Target, an FHA domain-containing protein from Chloroflexota: MSCCAFYIVRCKRIRHNNMAGKHFIEDSEMAVTQFHRPDFRQEQRITNSLENPGVPTILEFELPNGKIFSISTEREILIGRRARREDPEVSLDLESVNGREHGVSRCHAMVAVTKGKLTIQDLNSLNHSLLNGQRLIPMKRYTLRDGDVLTVGMLSMQVRYVL

Starting minibinder: QELTRPEKYQQMAEKQYEEYKKKGLKFPKKNFSSLSEFLFAMQKLLIDAGIDVNDPDFLEKAEKLFEKAQQ

All structures and binding effects here were predicted by computation, not measured in experiments.

## Round 1: Q43N

Q43N had a strongly negative predicted effect against the starting design, the initial reference. In binder helix 2, Gln43 lay against target Pro64 and Ser156. Asn43 kept the hydrogen bonds to the target backbone at Met154 and Ser156, but lost the packing and side-chain hydrogen bond with Ser156. Asparagine, one methylene shorter, probably lacked the reach, and it was dropped.

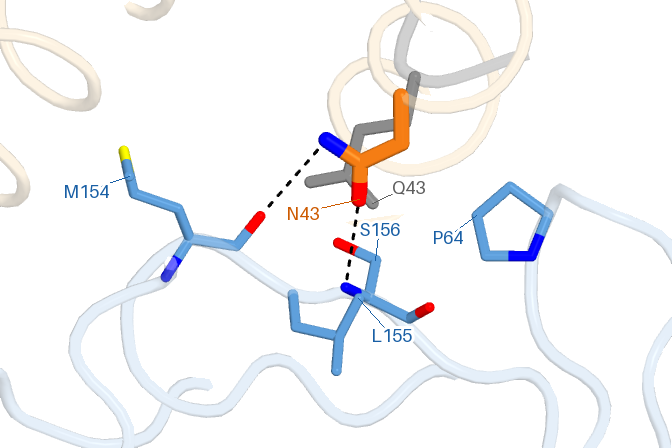
Q43N, with the old side chain in gray, the new one in orange, and target Pro64, Met154, Leu155 and Ser156 in blue. Here and below, any dashes link polar atoms that lie close in one sampled model; the text counts only contacts that most of the models share.

## Round 2: S36H and F40Q

Together, S36H and F40Q were expected to reduce affinity sharply. Binder Ser36 had hydrogen-bonded to the backbone of target Asn132 and Gly133, while binder Phe40 covered target Leu63, Pro64 and Ser156 through Gln158. The variant could not be placed reliably and was discarded. Crowding by histidine or loss of the aromatic ring could each have been responsible.

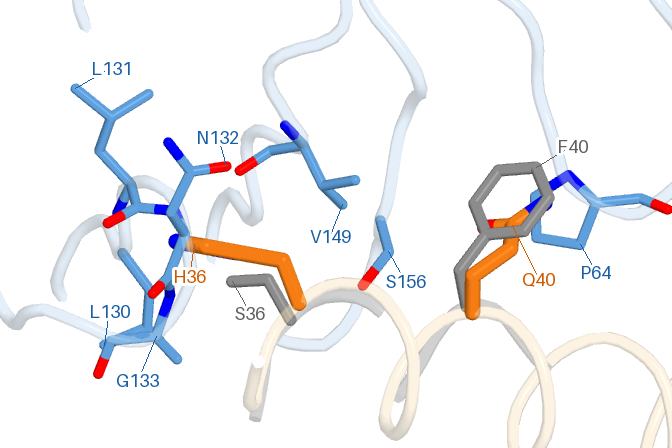
S36H and F40Q overlaid on the reference pose, with target Pro64, Asn132, Gly133 and Ser156.

## Round 3: E37Q

The predicted effect of E37Q was neutral, so the reference stood. Charged or not, this helix 2 residue only grazed target Val149. Elsewhere, binder Pro6 gained contact with target Gly103, and binder Gln43 lost its hydrogen bond to the target Ser156 side chain.

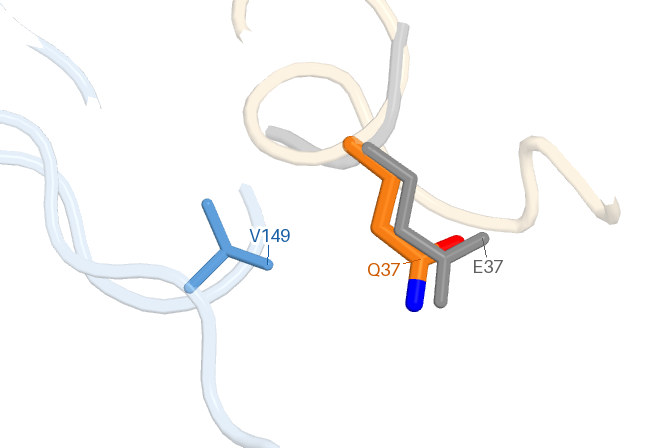
E37Q beside target Val149.

## Round 4: E7D and S36R

Pairing E7D with S36R had a large negative predicted effect, and neither was kept. In the reference, Glu7 of binder helix 1 hydrogen-bonded to target His128, and binder Ser36 sat against target Asn132 and Val149. No dependable binding mode emerged for the variant. Aspartate may have been too short, or arginine too bulky for the serine's place.

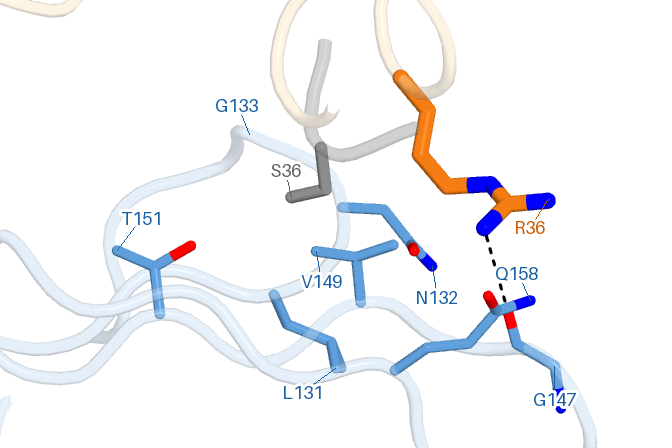
S36R among target Asn132, Gly133, Val149 and Thr151.

## Round 5: S34A

S34A was expected to reduce affinity greatly and was rejected. Ser34, in the binder loop before helix 2, had rested on target Asn132. Removing just its hydroxyl left the binder's placement uncertain, suggesting that a polar group here helped to meet the target or to cap the helix.

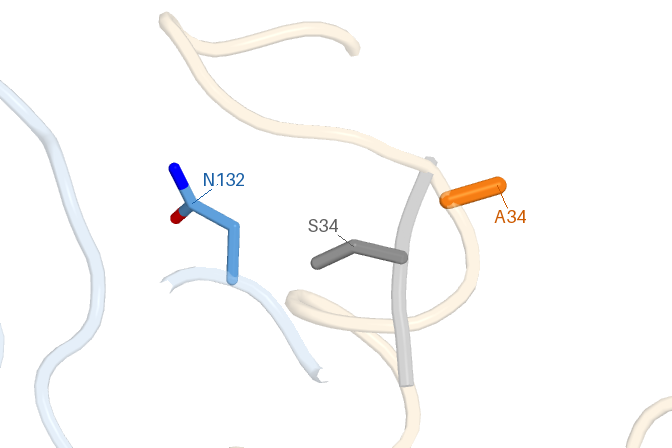
S34A beside target Asn132.

## Round 6: S34N

S34N had a positive predicted effect and entered the reference. Binder Asn34 kept the contact with target Asn132, while neighboring binder Leu35 lost its contact with target Gly133. Like serine, asparagine is polar and common at the start of a helix, but the contacts did not explain its advantage.

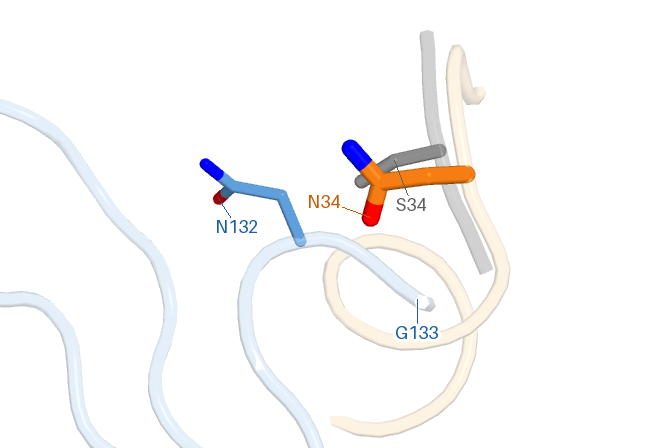
S34N with target Asn132 and Gly133.

## Round 7: E37Q and D48K

The combination of E37Q and D48K was expected to enhance affinity, and both were carried forward. Binder Gln37 still only skimmed target Val149, and position 48 had no lasting target contact before or after. Binder Phe40 gained contact with target Glu62. Both substitutions made helix 2 more positive, which may have suited that acidic residue. Since E37Q alone had been neutral earlier, D48K or the pairing was the likelier cause.

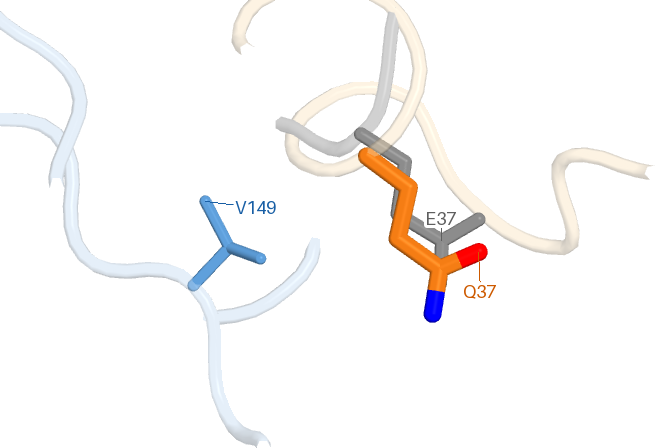
E37Q near target Val149.

## Round 8: F27L

For F27L, the predicted effect was strongly negative, and phenylalanine stayed. Neither side chain at this binder loop position held a stable contact with the target, yet the binder shifted. Its Arg5 and Glu7 lost their hydrogen bonds to the target's Glu101 backbone and His128, and its Gln10 left target Leu130. Phe27 may have supported the fold that positioned helix 1.

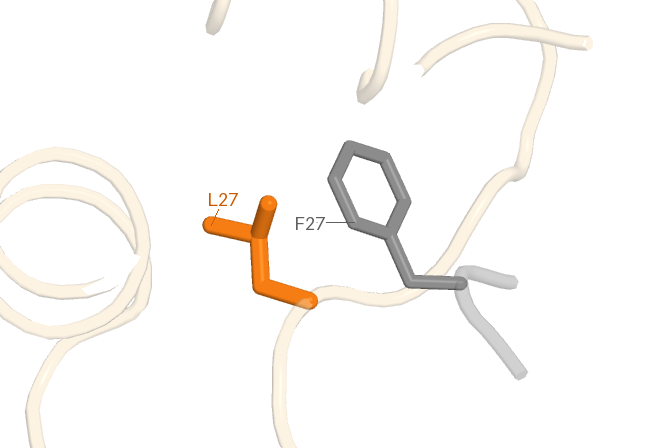
F27L, with the reference binder overlaid on the new pose and no target residue near enough to draw.

## Round 9: K21Q and Q43M

K21Q with Q43M had a positive predicted effect, giving a new reference. Binder position 21 made no persistent target contact in either form. Binder Met43 gave up glutamine's hydrogen bonds and nestled against target Pro64 and Met154. Binder Ser36 gained a hydrogen bond to target Thr151, and binder Pro6 and Val53 reached target Gly103 and Asn98, respectively. A long nonpolar side chain plausibly suited the proline and methionine surface, although Q43M was not tested alone.

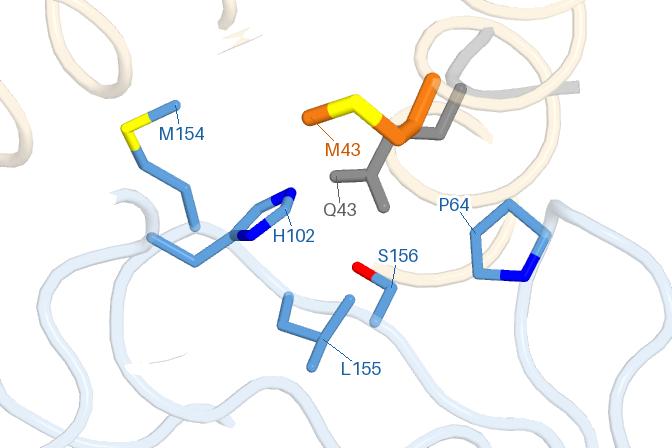
Q43M among target Pro64, His102, Met154 and Ser156.

## Round 10: F58Y and A69L

F58Y and A69L, both in binder helix 3, were expected to reduce affinity substantially and were not adopted. Phe58 had touched target Met154, whereas Tyr58 had no consistent target contact; position 69 had none either way. Binder Arg5 and Ser36 also lost hydrogen bonds to the target, despite some new packing elsewhere. The added hydroxyl may have fitted a nonpolar site poorly, or the larger leucine may have disturbed the fold.

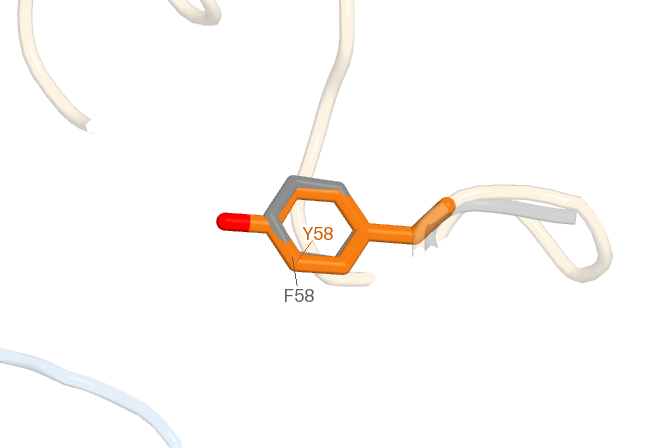
F58Y, with the reference binder superposed on the new pose and no target residue within drawing range.

## Round 11: F40I and I47K

A large negative predicted effect followed from F40I and I47K, leaving the reference unchanged. Binder Phe40 had spanned target Leu63, Pro64 and Ser156 through Gln158, and binder Ile47 had leaned on target Pro64 and Asn65. The variant's pose was too uncertain to interpret. Trading a flat ring for a branched chain, or placing a charge beside the proline, could have spoiled this packing.

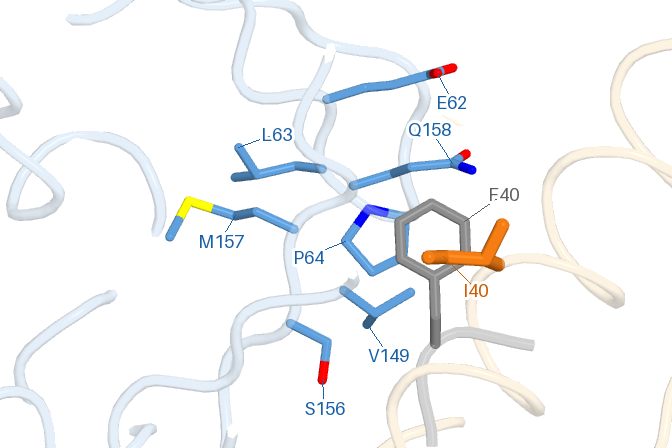
F40I facing target Leu63, Pro64, Ser156, Met157 and Gln158.

## Round 12: L39I and L45E

L39I plus L45E was expected to reduce affinity markedly, and the pair was set aside. Binder Leu39 had lightly brushed target Leu130, Thr151 and Ser156. Ile39 no longer reached Thr151, and binder Met43 lost contact with target Met154. Binder position 45 did not engage the target, so any harm from glutamate was presumably indirect.

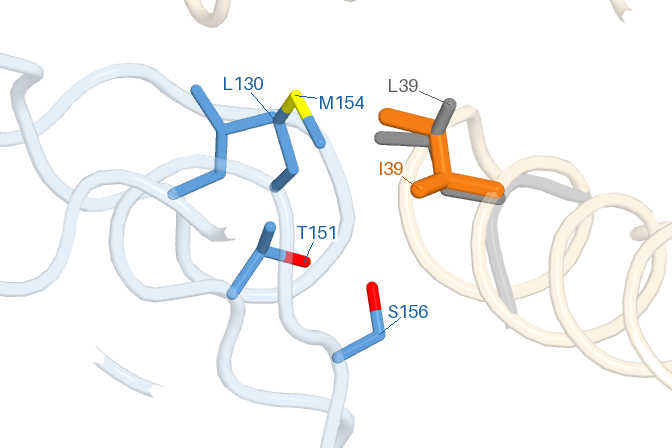
L39I with target Leu130, Thr151, Met154 and Ser156.

## Round 13: Y9F and L39I

The predicted effect of Y9F with L39I was also strongly negative, and both were dropped. Binder Phe9 preserved tyrosine's contact with target Met154. Binder Ile39 again missed target Thr151, and binder Met43 again parted from Met154. Binder Ser36 and Val53 also lost their links to target Thr151 and Asn98. The repeated losses pointed toward L39I without isolating it.

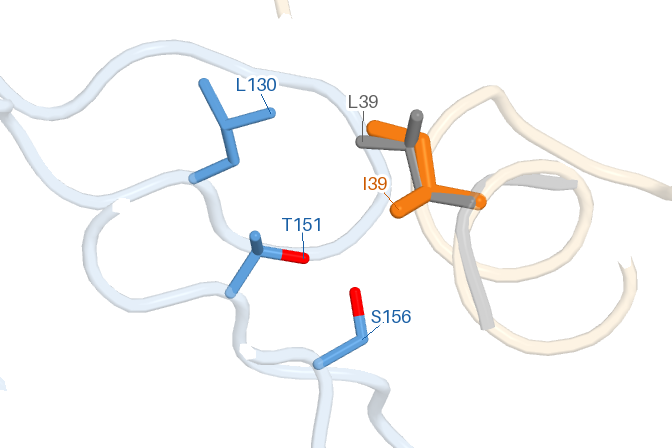
L39I near target Leu130, Thr151 and Ser156.

## Round 14: N34L and Q37R

N34L and Q37R were together expected to reduce affinity steeply, so the reference held. Binder Asn34 had contacted target Asn132, with binder Gln37 at the fringe of target Val149. The variant had no trustworthy pose. Losing polarity at position 34 echoed S34A, though arginine could also have contributed.

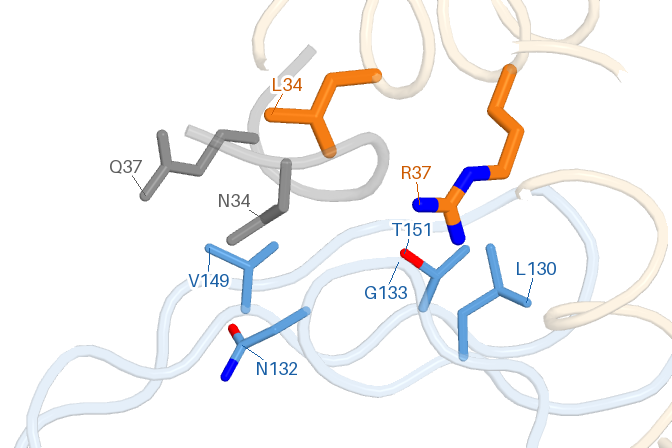
N34L and Q37R overlaid on the reference pose, with target Asn132, Gly133 and Val149.

## Round 15: N34T and V53T

Combining N34T and V53T gave a strongly negative predicted effect, and neither was retained. In the reference, binder Asn34 met target Asn132, and binder loop residue Val53 lay against target Asn98, Glu101 and His102. The new complex could not be modelled with confidence. Threonine's branching may have been awkward at position 34, or its hydroxyl unfavorable in place of a valine methyl.

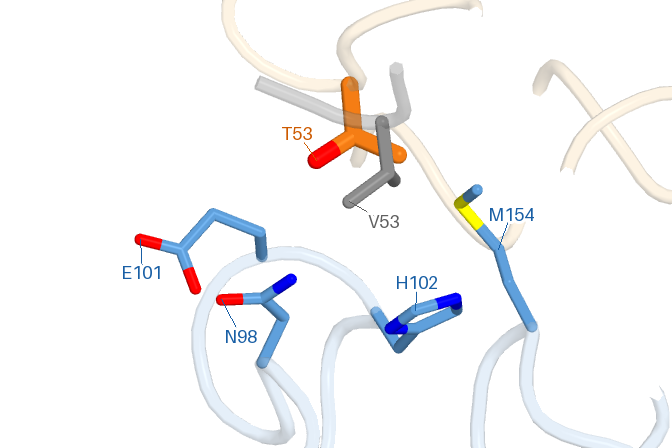
V53T superposed on the reference pose, with target Asn98, Glu101 and His102.

## Round 16: K44R and V53A

K44R with V53A was expected to reduce affinity, though less severely, and was not kept. Binder Lys44 had rested on target Pro64; Arg44 hydrogen-bonded to that residue's backbone and formed a salt bridge with target Glu62. Binder Ala53 retained target Glu101 and His102 but lost Asn98, and binder Phe40 lost target Gln158. The lost packing may have outweighed the new polar contacts, which must compete with water.

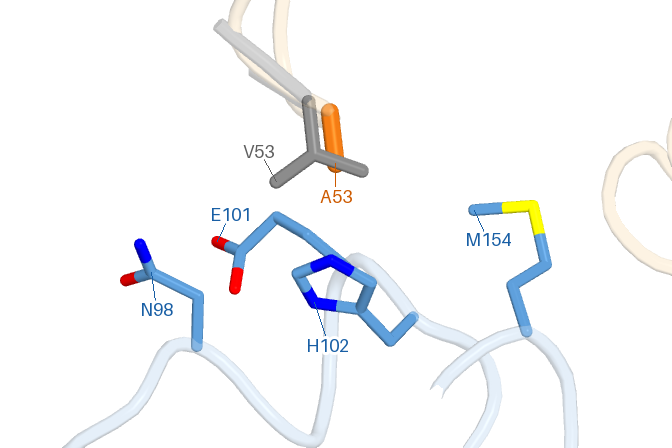
V53A beside target Asn98, Glu101 and His102.

## Round 17: Q37F and I47N

Q37F and I47N had a large negative predicted effect and were discarded. Binder Gln37 had scarcely reached target Val149, while binder Ile47 had covered target Pro64 and Asn65. With no reliable pose for the variant, the cause stayed open, but as in round 11, a polar residue had replaced the isoleucine.

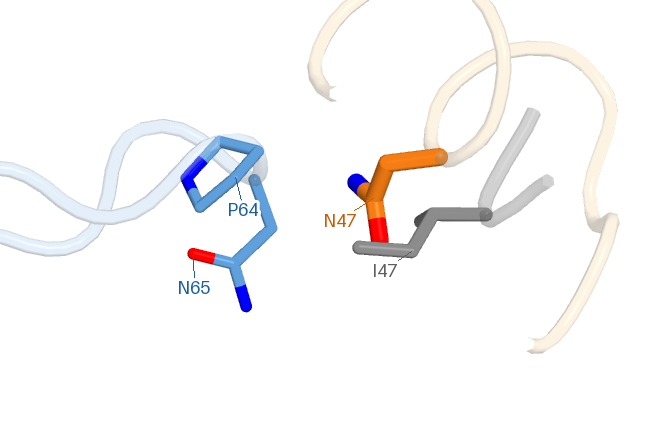
I47N with target Pro64 and Asn65.

## Round 18: P6L and Y9M

In binder helix 1, P6L and Y9M were expected to reduce affinity greatly, and the reference remained. Leu6 added target His102 to proline's contacts with Gly103, Asn127 and Met154, while Met9 stayed on Met154. Other contacts appeared too, but binder Thr4, Arg5 and Glu7 lost their hydrogen bonds to target Asn127, the Glu101 backbone and His128. Replacing the compact, rigid proline may have unsettled the start of the helix, although Y9M could not be excluded.

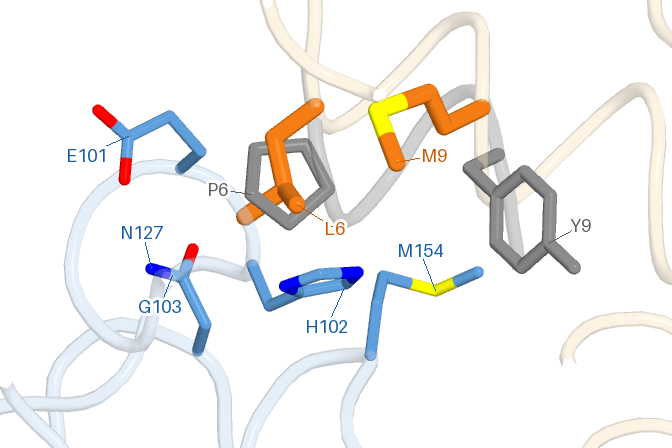
P6L and Y9M among target Glu101, His102, Gly103, Asn127 and Met154.

## Round 19: L39I

On its own, L39I had a strongly negative predicted effect and was rejected. Binder Leu39 had made only glancing contact with target Leu130, Thr151 and Ser156, yet its isomer left the binding mode unresolved. Branching nearer the backbone may have disturbed the packing of helix 2. This substitution could therefore have been enough to account for rounds 12 and 13.

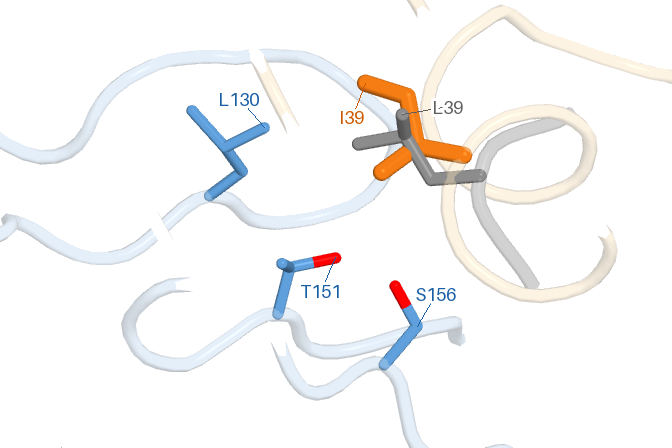
L39I overlaid on the reference pose, with target Leu130, Thr151 and Ser156.

## The final design

The best design was the reference from round 9, carrying K21Q, S34N, E37Q, Q43M and D48K. Their combined predicted effect against the start was strongly positive, and the interface was modelled with confidence.

Final sequence: QELTRPEKYQQMAEKQYEEYQKKGLKFPKKNFSNLSQFLFAMMKLLIKAGIDVNDPDFLEKAEKLFEKAQQ

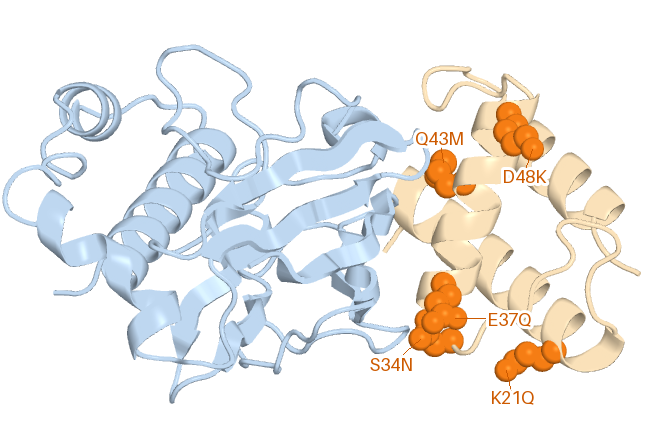
The whole final complex, with the target in pale blue, the binder in pale orange and the substituted side chains as orange spheres.

## What the predictions favored

The predictions favored a nonpolar face on binder helix 2 around target Pro64: aromatic Phe40, long and flexible Met43, and aliphatic Ile47. Binder Pro6, Tyr9, Met43 and Phe58 gathered around target Met154, while binder Val53 covered target Asn98, Glu101 and His102. These preferences came mostly from paired substitutions, so individual contributions remained uncertain.

Around that packing, the favored contacts were polar. Asparagine did best at binder position 34 beside target Asn132, and the small binder Ser36 hydrogen-bonded to target Thr151 and the Gly133 backbone. Binder Thr4, Arg5, Glu7 and Gln10 bonded to target Asn127, the Glu101 backbone, His128 and the Gly153 backbone, respectively. A less acidic helix 2 also appeared helpful.

The clearest substitutions to avoid were Q43N, S34A, F27L and L39I, each strongly unfavorable alone in the predictions, even though the last two replaced residues with little or no target contact. Paired substitutions also argued against bulk at binder position 36, polarity at position 47, and gaining new contacts at the cost of the hydrogen bonds near the start of helix 1.